User: The target is a DUF6894 domain-containing protein from Rubellimicrobium rubrum.

Target sequence: MPRYFFNIEDDRHLSDQVGVVLPDLEAARVTAVATSGAIIKDHAKRFWPDPNWKMRVTDEQGSIVCDLSFTGTVGAS

Starting nanobody binder, numbered sequentially along the chain: QVQLQESGGGLVQAGGSLRLSCAGSGRTSSILYIAWFRQAPGKEREFVSSINFLVDLTVYRDSVKGRFTIARDNAANAVYLQMNSLKPEDTAVYYCAADDYLTLKLYWGQGTQVTVSS

A model of the two together, with the target as the first chain:
Amino acid sequence: MPRYFFNIEDDRHLSDQVGVVLPDLEAARVTAVATSGAIIKDHAKRFWPDPNWKMRVTDEQGSIVCDLSFTGTVGAS
Amino acid sequence: QVQLQESGGGLVQAGGSLRLSCAGSGRTSSILYIAWFRQAPGKEREFVSSINFLVDLTVYRDSVKGRFTIARDNAANAVYLQMNSLKPEDTAVYYCAADDYLTLKLYWGQGTQVTVSS
């Protein structure tokens, strides 16, 4: 069963050392979108001081399955 | 802190059924993924089944597909593993694990013994 690693690229650079067993690349990409949405929603108040959030999903060989980024800009005053 | 407690293990004859339960306590709001693993004596811990609550996705090890079913029990704040058509090869200590998306840590229960006699 393929295993996928969900790495968060913020100031902490959280690396997924355990991984998640998922059936294929499509499942991994869907899971990445859903999971990133949940994380961003839970940390909405902390987003704007540093409006840059990224997730990189890799397979067991280290190949990139997907890169997700969530960015924001504030309008001119 | 997430704490997990397995229950429902025991001794059963081949062809029989057991239902394992994984009950969570503590801070569980960021737990979106629950999995069952098993470890037979002298073997490495192996994946059995998982459920992802965000995408309603269940995954099974090929050797248990069609025999095992993982599902959520919202009333008990628990996940269960229904094991049918049990074989001696299914004998192991079964562990549940929870992936906390806020910490990227996997939390483990204490394990429950399943023994299938021939």

Expert: Every structure and binding outcome here comes from a prediction rather than a measurement.

User: If the starting design acquires Ser29Asp, which way does binding move?

Expert: Probably nowhere; predicted binding stays flat. The starting design has no reliable placement on the target, and the new CDR1 aspartate finds no lasting partner. The start remains the running best.

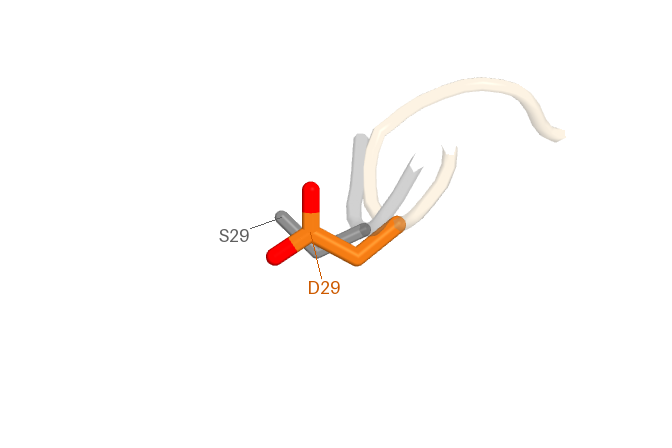
Ser29Asp, with the old side chain gray and the new one orange; target residues, blue in these close-ups, are too distant to appear here. Throughout, dashed lines are the polar contacts of just the one model drawn; the description keeps to bonds found in a majority of the models.

User: True or false: compared with the running best, Leu106Pro changes binding very little.

Expert: True, by prediction. The proline in CDR3 rests against target Gln17, but that contact brings no clear advantage, so the binder keeps Leu106.

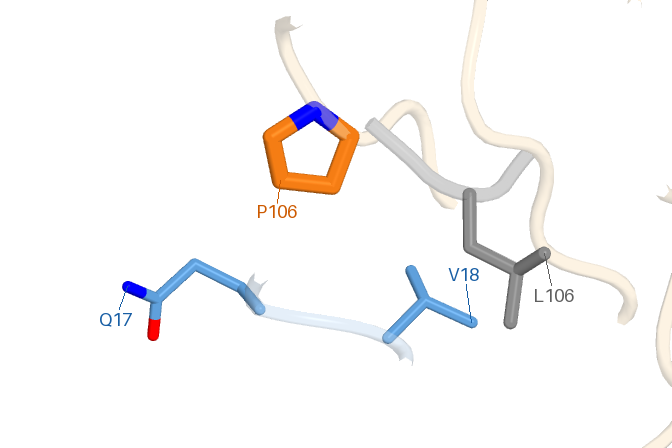
Leu106Pro with target Gln17 and Val18.

User: Does Leu104Phe represent an improvement in binding?

Expert: Yes, a predicted improvement. The previously unsettled binder now takes a defined position, with this CDR3 phenylalanine against target Phe6, Ile8, Leu14, Asp16 and Ile39. That patch is mostly hydrophobic, and a broad nonpolar ring plausibly helps anchor the loop there. This becomes the running best.

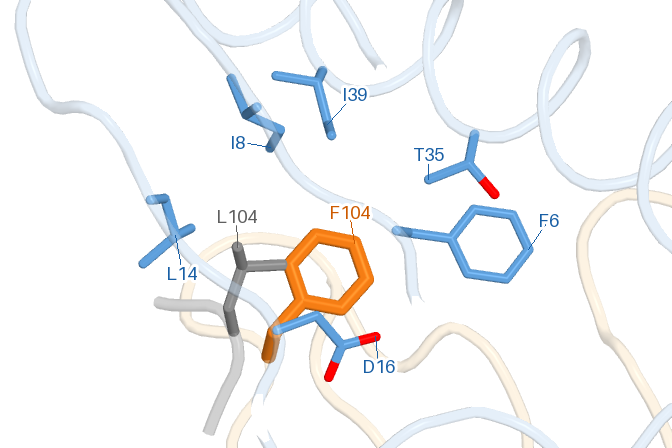
Leu104Phe with target Phe6, Ile8, Leu14, Asp16 and Ile39.

User: Can the Tyr101Leu variant out-bind the running best?

Expert: No, it is predicted to fall short. Tyr101 in CDR3 lies against Ala38, Ile39 and Asp42 on the target's helix and hydrogen-bonds to that aspartate. Leucine has neither the ring nor the hydroxyl, which may be why the binder no longer settles into a reliable position. Tyrosine stays.

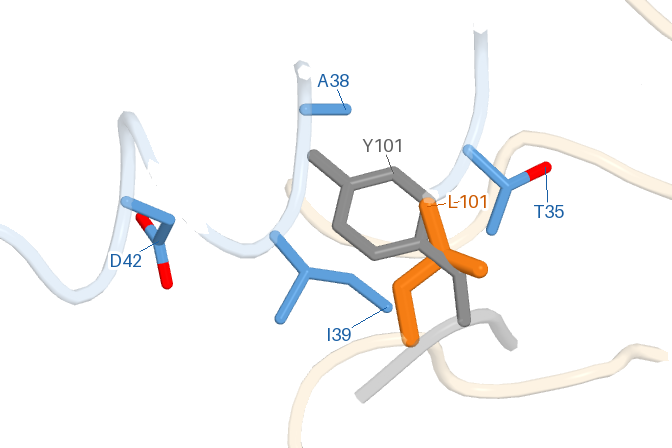
Tyr101Leu with target Ala38, Ile39 and Asp42.

User: Does Ser29Asp outperform the running best now that the binder carries Phe104?

Expert: No, they are expected to perform alike. Neither serine nor aspartate keeps a contact with the target, suggesting that this position lies outside the interface. Serine is retained.

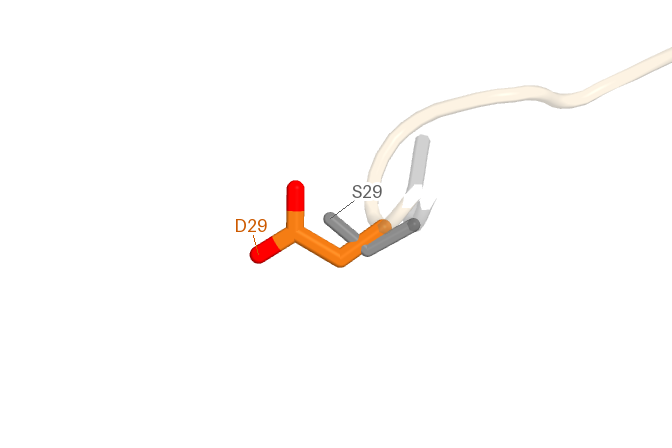
Ser29Asp, with no target residue near enough to draw.

User: Evaluate Asp99Gln: better binder, worse binder, or equivalent?

Expert: Equivalent, as modelled. The CDR3 aspartate grazes target Gly19 and Val20, while glutamine only brushes target Asp16 and Val20. Binder Leu102 gains a backbone hydrogen bond to target Arg12 and contact with target Asp42, without evident benefit. The mutation is not kept.

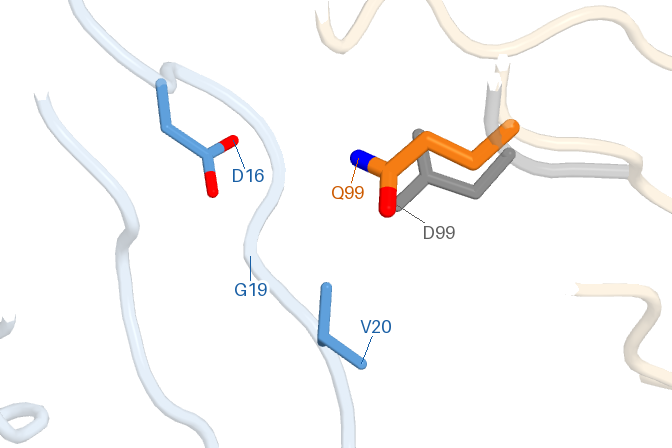
Asp99Gln with target Asp16, Gly19 and Val20.

User: Suppose the running best acquires Asp99Arg. Where does binding go?

Expert: Upward, the prediction says. In place of aspartate's glancing contacts, the long, positive arginine forms a salt bridge with target Asp16. Binder Leu102 gains the same contacts as in the glutamine step, so the charge pairing is the likelier cause. Arg99 joins Phe104 in the running best.

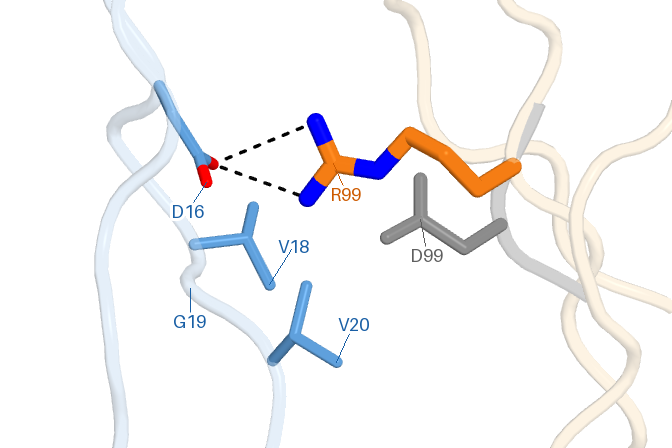
Asp99Arg with target Asp16, Val18, Gly19 and Val20.

User: True or false: Leu57Ser makes little difference to binding.

Expert: False; predicted binding deteriorates sharply. Leu57 in CDR2 only skims target Leu22, Ala27 and Thr31, yet with serine the binder has no dependable placement. Such light contacts do not explain so large a loss, though leucine may help shape the loop. It stays.

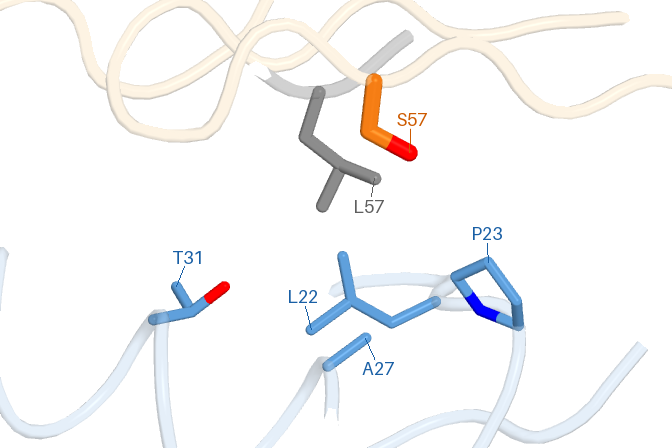
Leu57Ser with target Leu22, Ala27 and Thr31.

User: Is Leu32His an improvement?

Expert: No; computed binding is neither better nor worse. Leu32 in CDR1 leans on target Thr31's helix neighbor Thr35, whereas histidine holds no steady contact. Binder Val55 and Arg99 pick up target Val30 and Val20, respectively, while binder Leu102 leaves target Asp42. These shifts may cancel out, and leucine is kept.

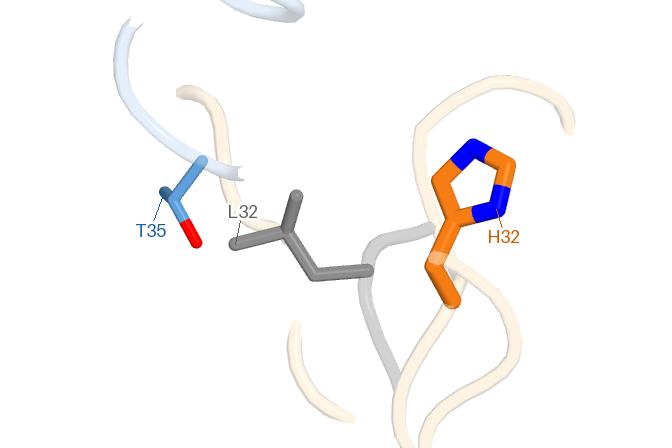
Leu32His with target Thr35.

User: Can Ile34Thr out-bind the running best?

Expert: No, the prediction is a tie. Neither side chain at this CDR1 position engages the target consistently, so the smaller, more polar threonine has no contact to disturb. The binder keeps Ile34.

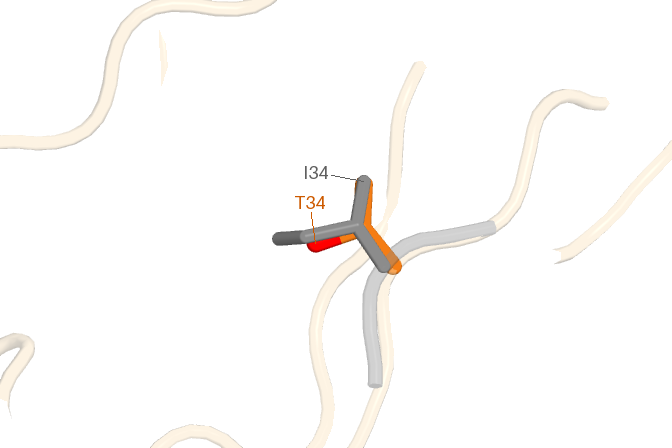
Ile34Thr, with no target residue close enough to show.

User: Does the Asn52Phe variant outperform the running best?

Expert: Yes, by a wide predicted margin. Asparagine in CDR2 hardly reaches target Thr31, while phenylalanine nestles against target Val20, Leu22 and Thr31, probably covering nonpolar surface that the small amide leaves open. Binder Arg99 also gains a hydrogen bond to the backbone of target Gly19, although binder Tyr101 and Leu106 lose their packing against target Asp42 and Val18, respectively. Phe52 is carried forward with Arg99 and Phe104.

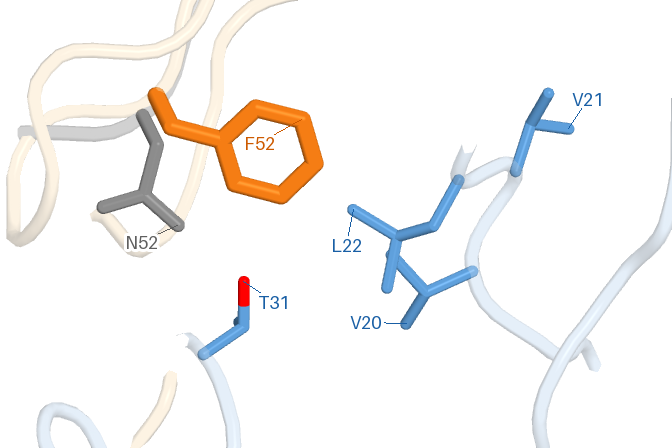
Asn52Phe with target Val20, Leu22 and Thr31.

User: Evaluate Val59Gln: better, worse, or equivalent?

Expert: A far worse binder, by prediction. Val59 in CDR2 lightly touches target Met1, Val21 and Pro23. Glutamine hydrogen-bonds to the backbone of target Val21 and presses on target Leu22 and Pro23, while binder Phe47 gains target Met1. The added contacts do not account for the drop; fitting a longer polar side chain here may be costly. Valine stays.

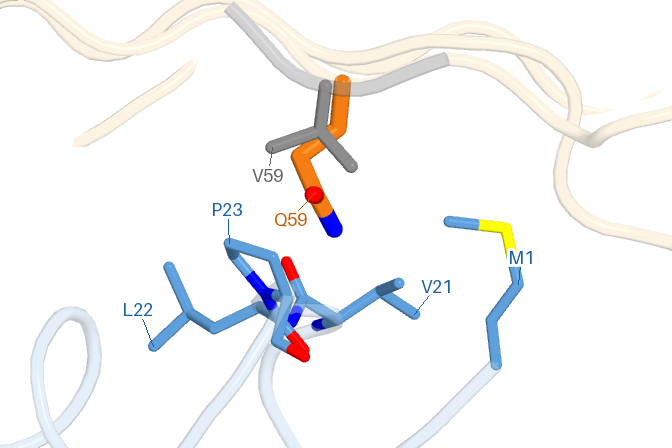
Val59Gln with target Met1, Val21, Leu22 and Pro23.

User: If the running best takes on Phe104Leu, which way does binding move?

Expert: Most likely nowhere; it is predicted to stay level. Phenylalanine meets target Phe6, Ile8, Leu14 and Ile39, whereas leucine meets target Leu14 and Asp16, and binder Leu102 takes over the contact with target Ile39. The ring seems to matter less once the binder has Phe52 and Arg99, but a tie leaves Phe104 in place.

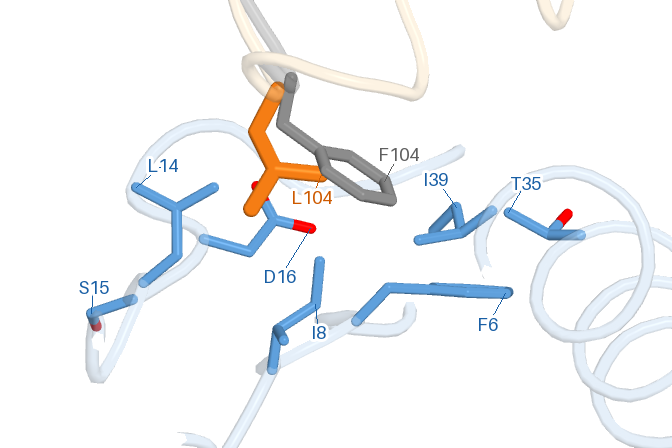
Phe104Leu with target Phe6, Ile8, Leu14, Asp16 and Ile39.

User: True or false: Phe52Tyr leaves binding much as it is.

Expert: False; modelled binding falls steeply. Both rings contact target Val20, Leu22 and Thr31, but with tyrosine, binder Leu54 loses target Thr35 and binder Phe104 loses target Ile39. The added hydroxyl may sit poorly in this largely nonpolar spot and nudge the binder out of position. Phe52 is retained.

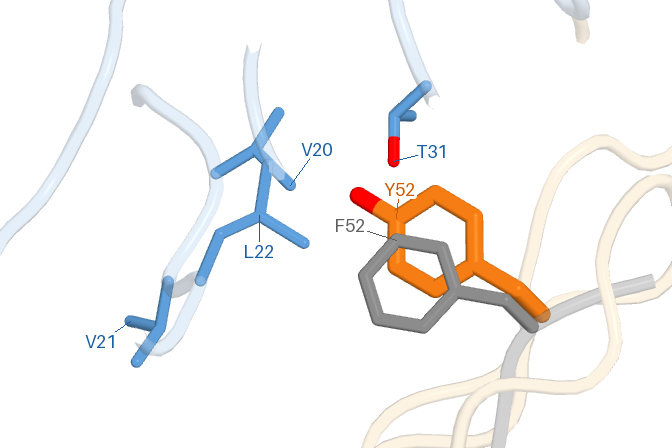
Phe52Tyr with target Val20, Leu22 and Thr31.

User: Does Phe104Tyr improve binding?

Expert: No, it is a predicted regression. Tyrosine hydrogen-bonds to the backbone of target Phe6 and lies against target Ile8, Leu14 and Asp16, but gives up packing with target Phe6 and Ile39. Binder Leu54 also loses target Thr35, and binder Arg99 its bond to target Gly19. The new hydrogen bond apparently fails to repay those losses, so phenylalanine stays.

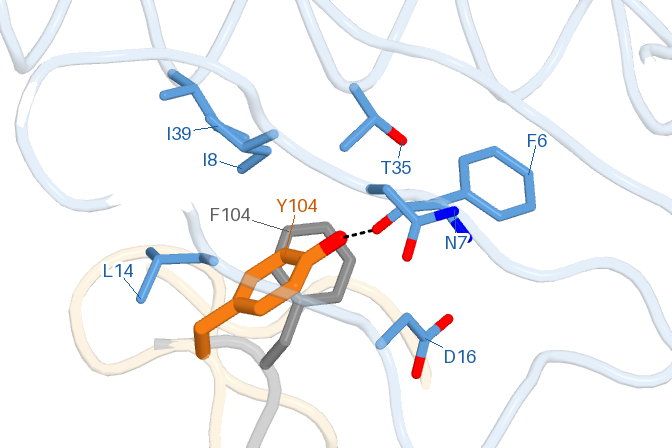
Phe104Tyr with target Phe6, Ile8, Leu14, Asp16 and Ile39.

User: Can Leu54Phe out-bind the running best?

Expert: No, it is expected to fall short. Leu54 in CDR2 fits against Ala34, Thr35 and Ala38 on the target's helix, and phenylalanine keeps only the alanines. Target Asp42 gains packing and a hydrogen bond from binder Tyr101 but loses binder Leu102. A branched side chain may suit this shallow surface better than a flat ring. Leucine remains.

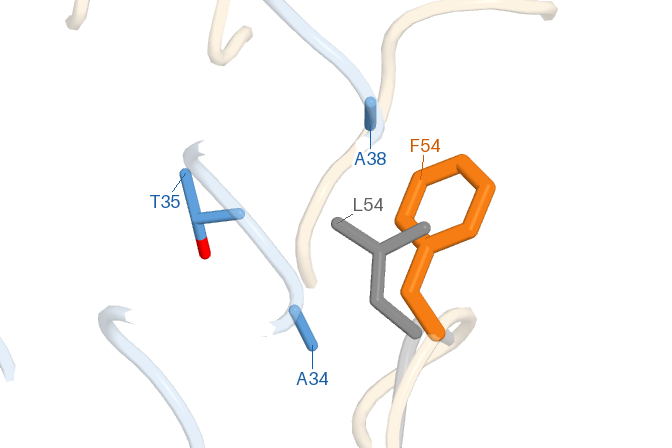
Leu54Phe with target Ala34, Thr35 and Ala38.

User: Does Tyr101Arg outperform the running best?

Expert: No, it underperforms in the prediction. Arginine preserves tyrosine's contacts with target Ala38 and Ile39 and adds a salt bridge to target Asp42. However, binder Leu54 loses target Thr35, binder Arg99 loses its bond to target Gly19, and binder Phe104 trades target Ile39 for Asp16. Since leucine also does worse here, tyrosine's shape may help seat the interface. It is kept.

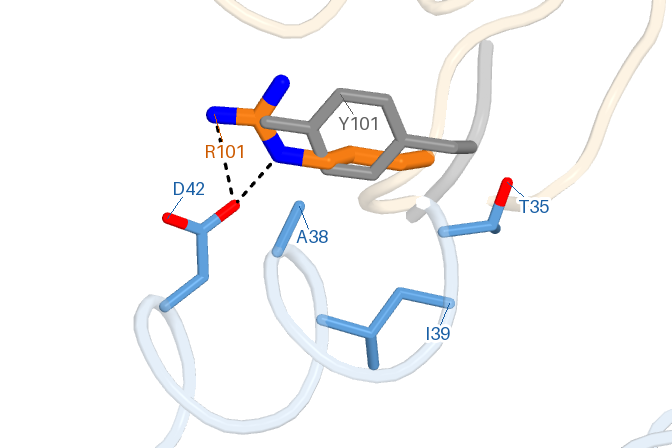
Tyr101Arg with target Ala38, Ile39 and Asp42.

User: Evaluate Arg99Ala: better binder, worse binder, or equivalent?

Expert: A worse binder, as computed. Alanine gives up the salt bridge to target Asp16, the packing against target Val18 and the hydrogen bond to target Gly19. Nearby contacts reshuffle, with binder Leu106 reaching target Val18 and binder Tyr101 bonding to target Asp42, but apparently do not compensate. This supports a role for arginine's reach and charge, and Arg99 stays.

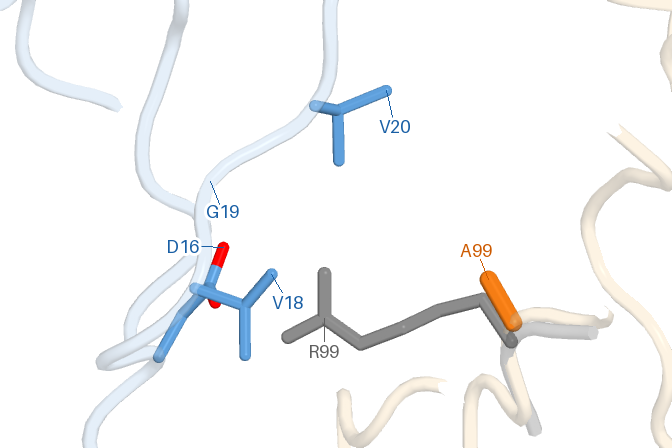
Arg99Ala with target Asp16, Val18 and Gly19.

User: If the running best acquires Leu32Pro, where does binding head?

Expert: Downward, and a long way, according to the prediction. Leucine now only grazes target Thr31 and Thr35, and proline holds no contact. Among other shifts, binder Phe52 loses target Val20 and Leu22, and binder Leu54 loses target Thr35. Histidine is tolerated in an earlier step without a contact of its own, so the likelier problem is that proline constrains the backbone and disturbs neighboring CDR2. The mutation is dropped.

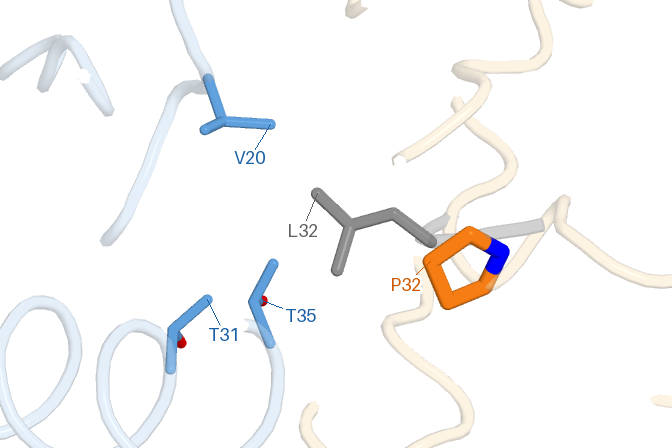
Leu32Pro with target Val20, Thr31 and Thr35.

User: Which design is best overall?

Expert: The one carrying Asn52Phe/Asp99Arg/Leu104Phe. It is predicted to bind far better than the start, with moderate confidence in its modelled interface.

Final sequence: QVQLQESGGGLVQAGGSLRLSCAGSGRTSSILYIAWFRQAPGKEREFVSSIFFLVDLTVYRDSVKGRFTIARDNAANAVYLQMNSLKPEDTAVYYCAARDYLTFKLYWGQGTQVTVSS

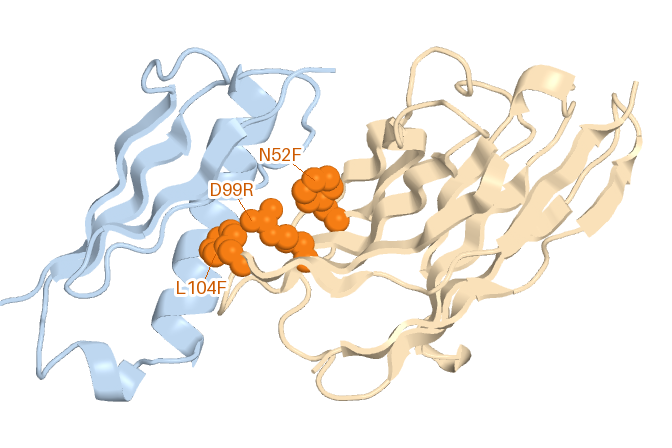
The whole final complex, with the target pale blue, the binder pale orange and the side chains that differ from the start as orange spheres.

User: What does this target want from a binder?

Expert: The predictions favor a mostly nonpolar interface built from CDR2 and CDR3, with a well-placed positive charge. In CDR2 they favor Phe52 against target Val20, Leu22 and Thr31, and Leu54 along the target's helix. In CDR3 they favor Arg99 paired with target Asp16, Tyr101 against target Ala38 and Ile39, and a hydrophobic residue at 104 near target Leu14. Phenylalanine helps there early, though leucine does about as well once Phe52 and Arg99 are present. Binder Tyr33, Phe47, Val55 and Leu102 complete the modelled interface, but no step tests them.

The predictions disfavor adding a hydroxyl to the binder's rings at 52 and 104, as well as phenylalanine at 54, alanine at 99, and leucine or arginine at 101. They weigh heavily against proline at 32, serine at 57 and glutamine at 59, so a residue with light contacts is not necessarily free to change. An extra hydrogen bond or salt bridge does not by itself raise predicted binding, and is best judged alongside what happens to the surrounding fit.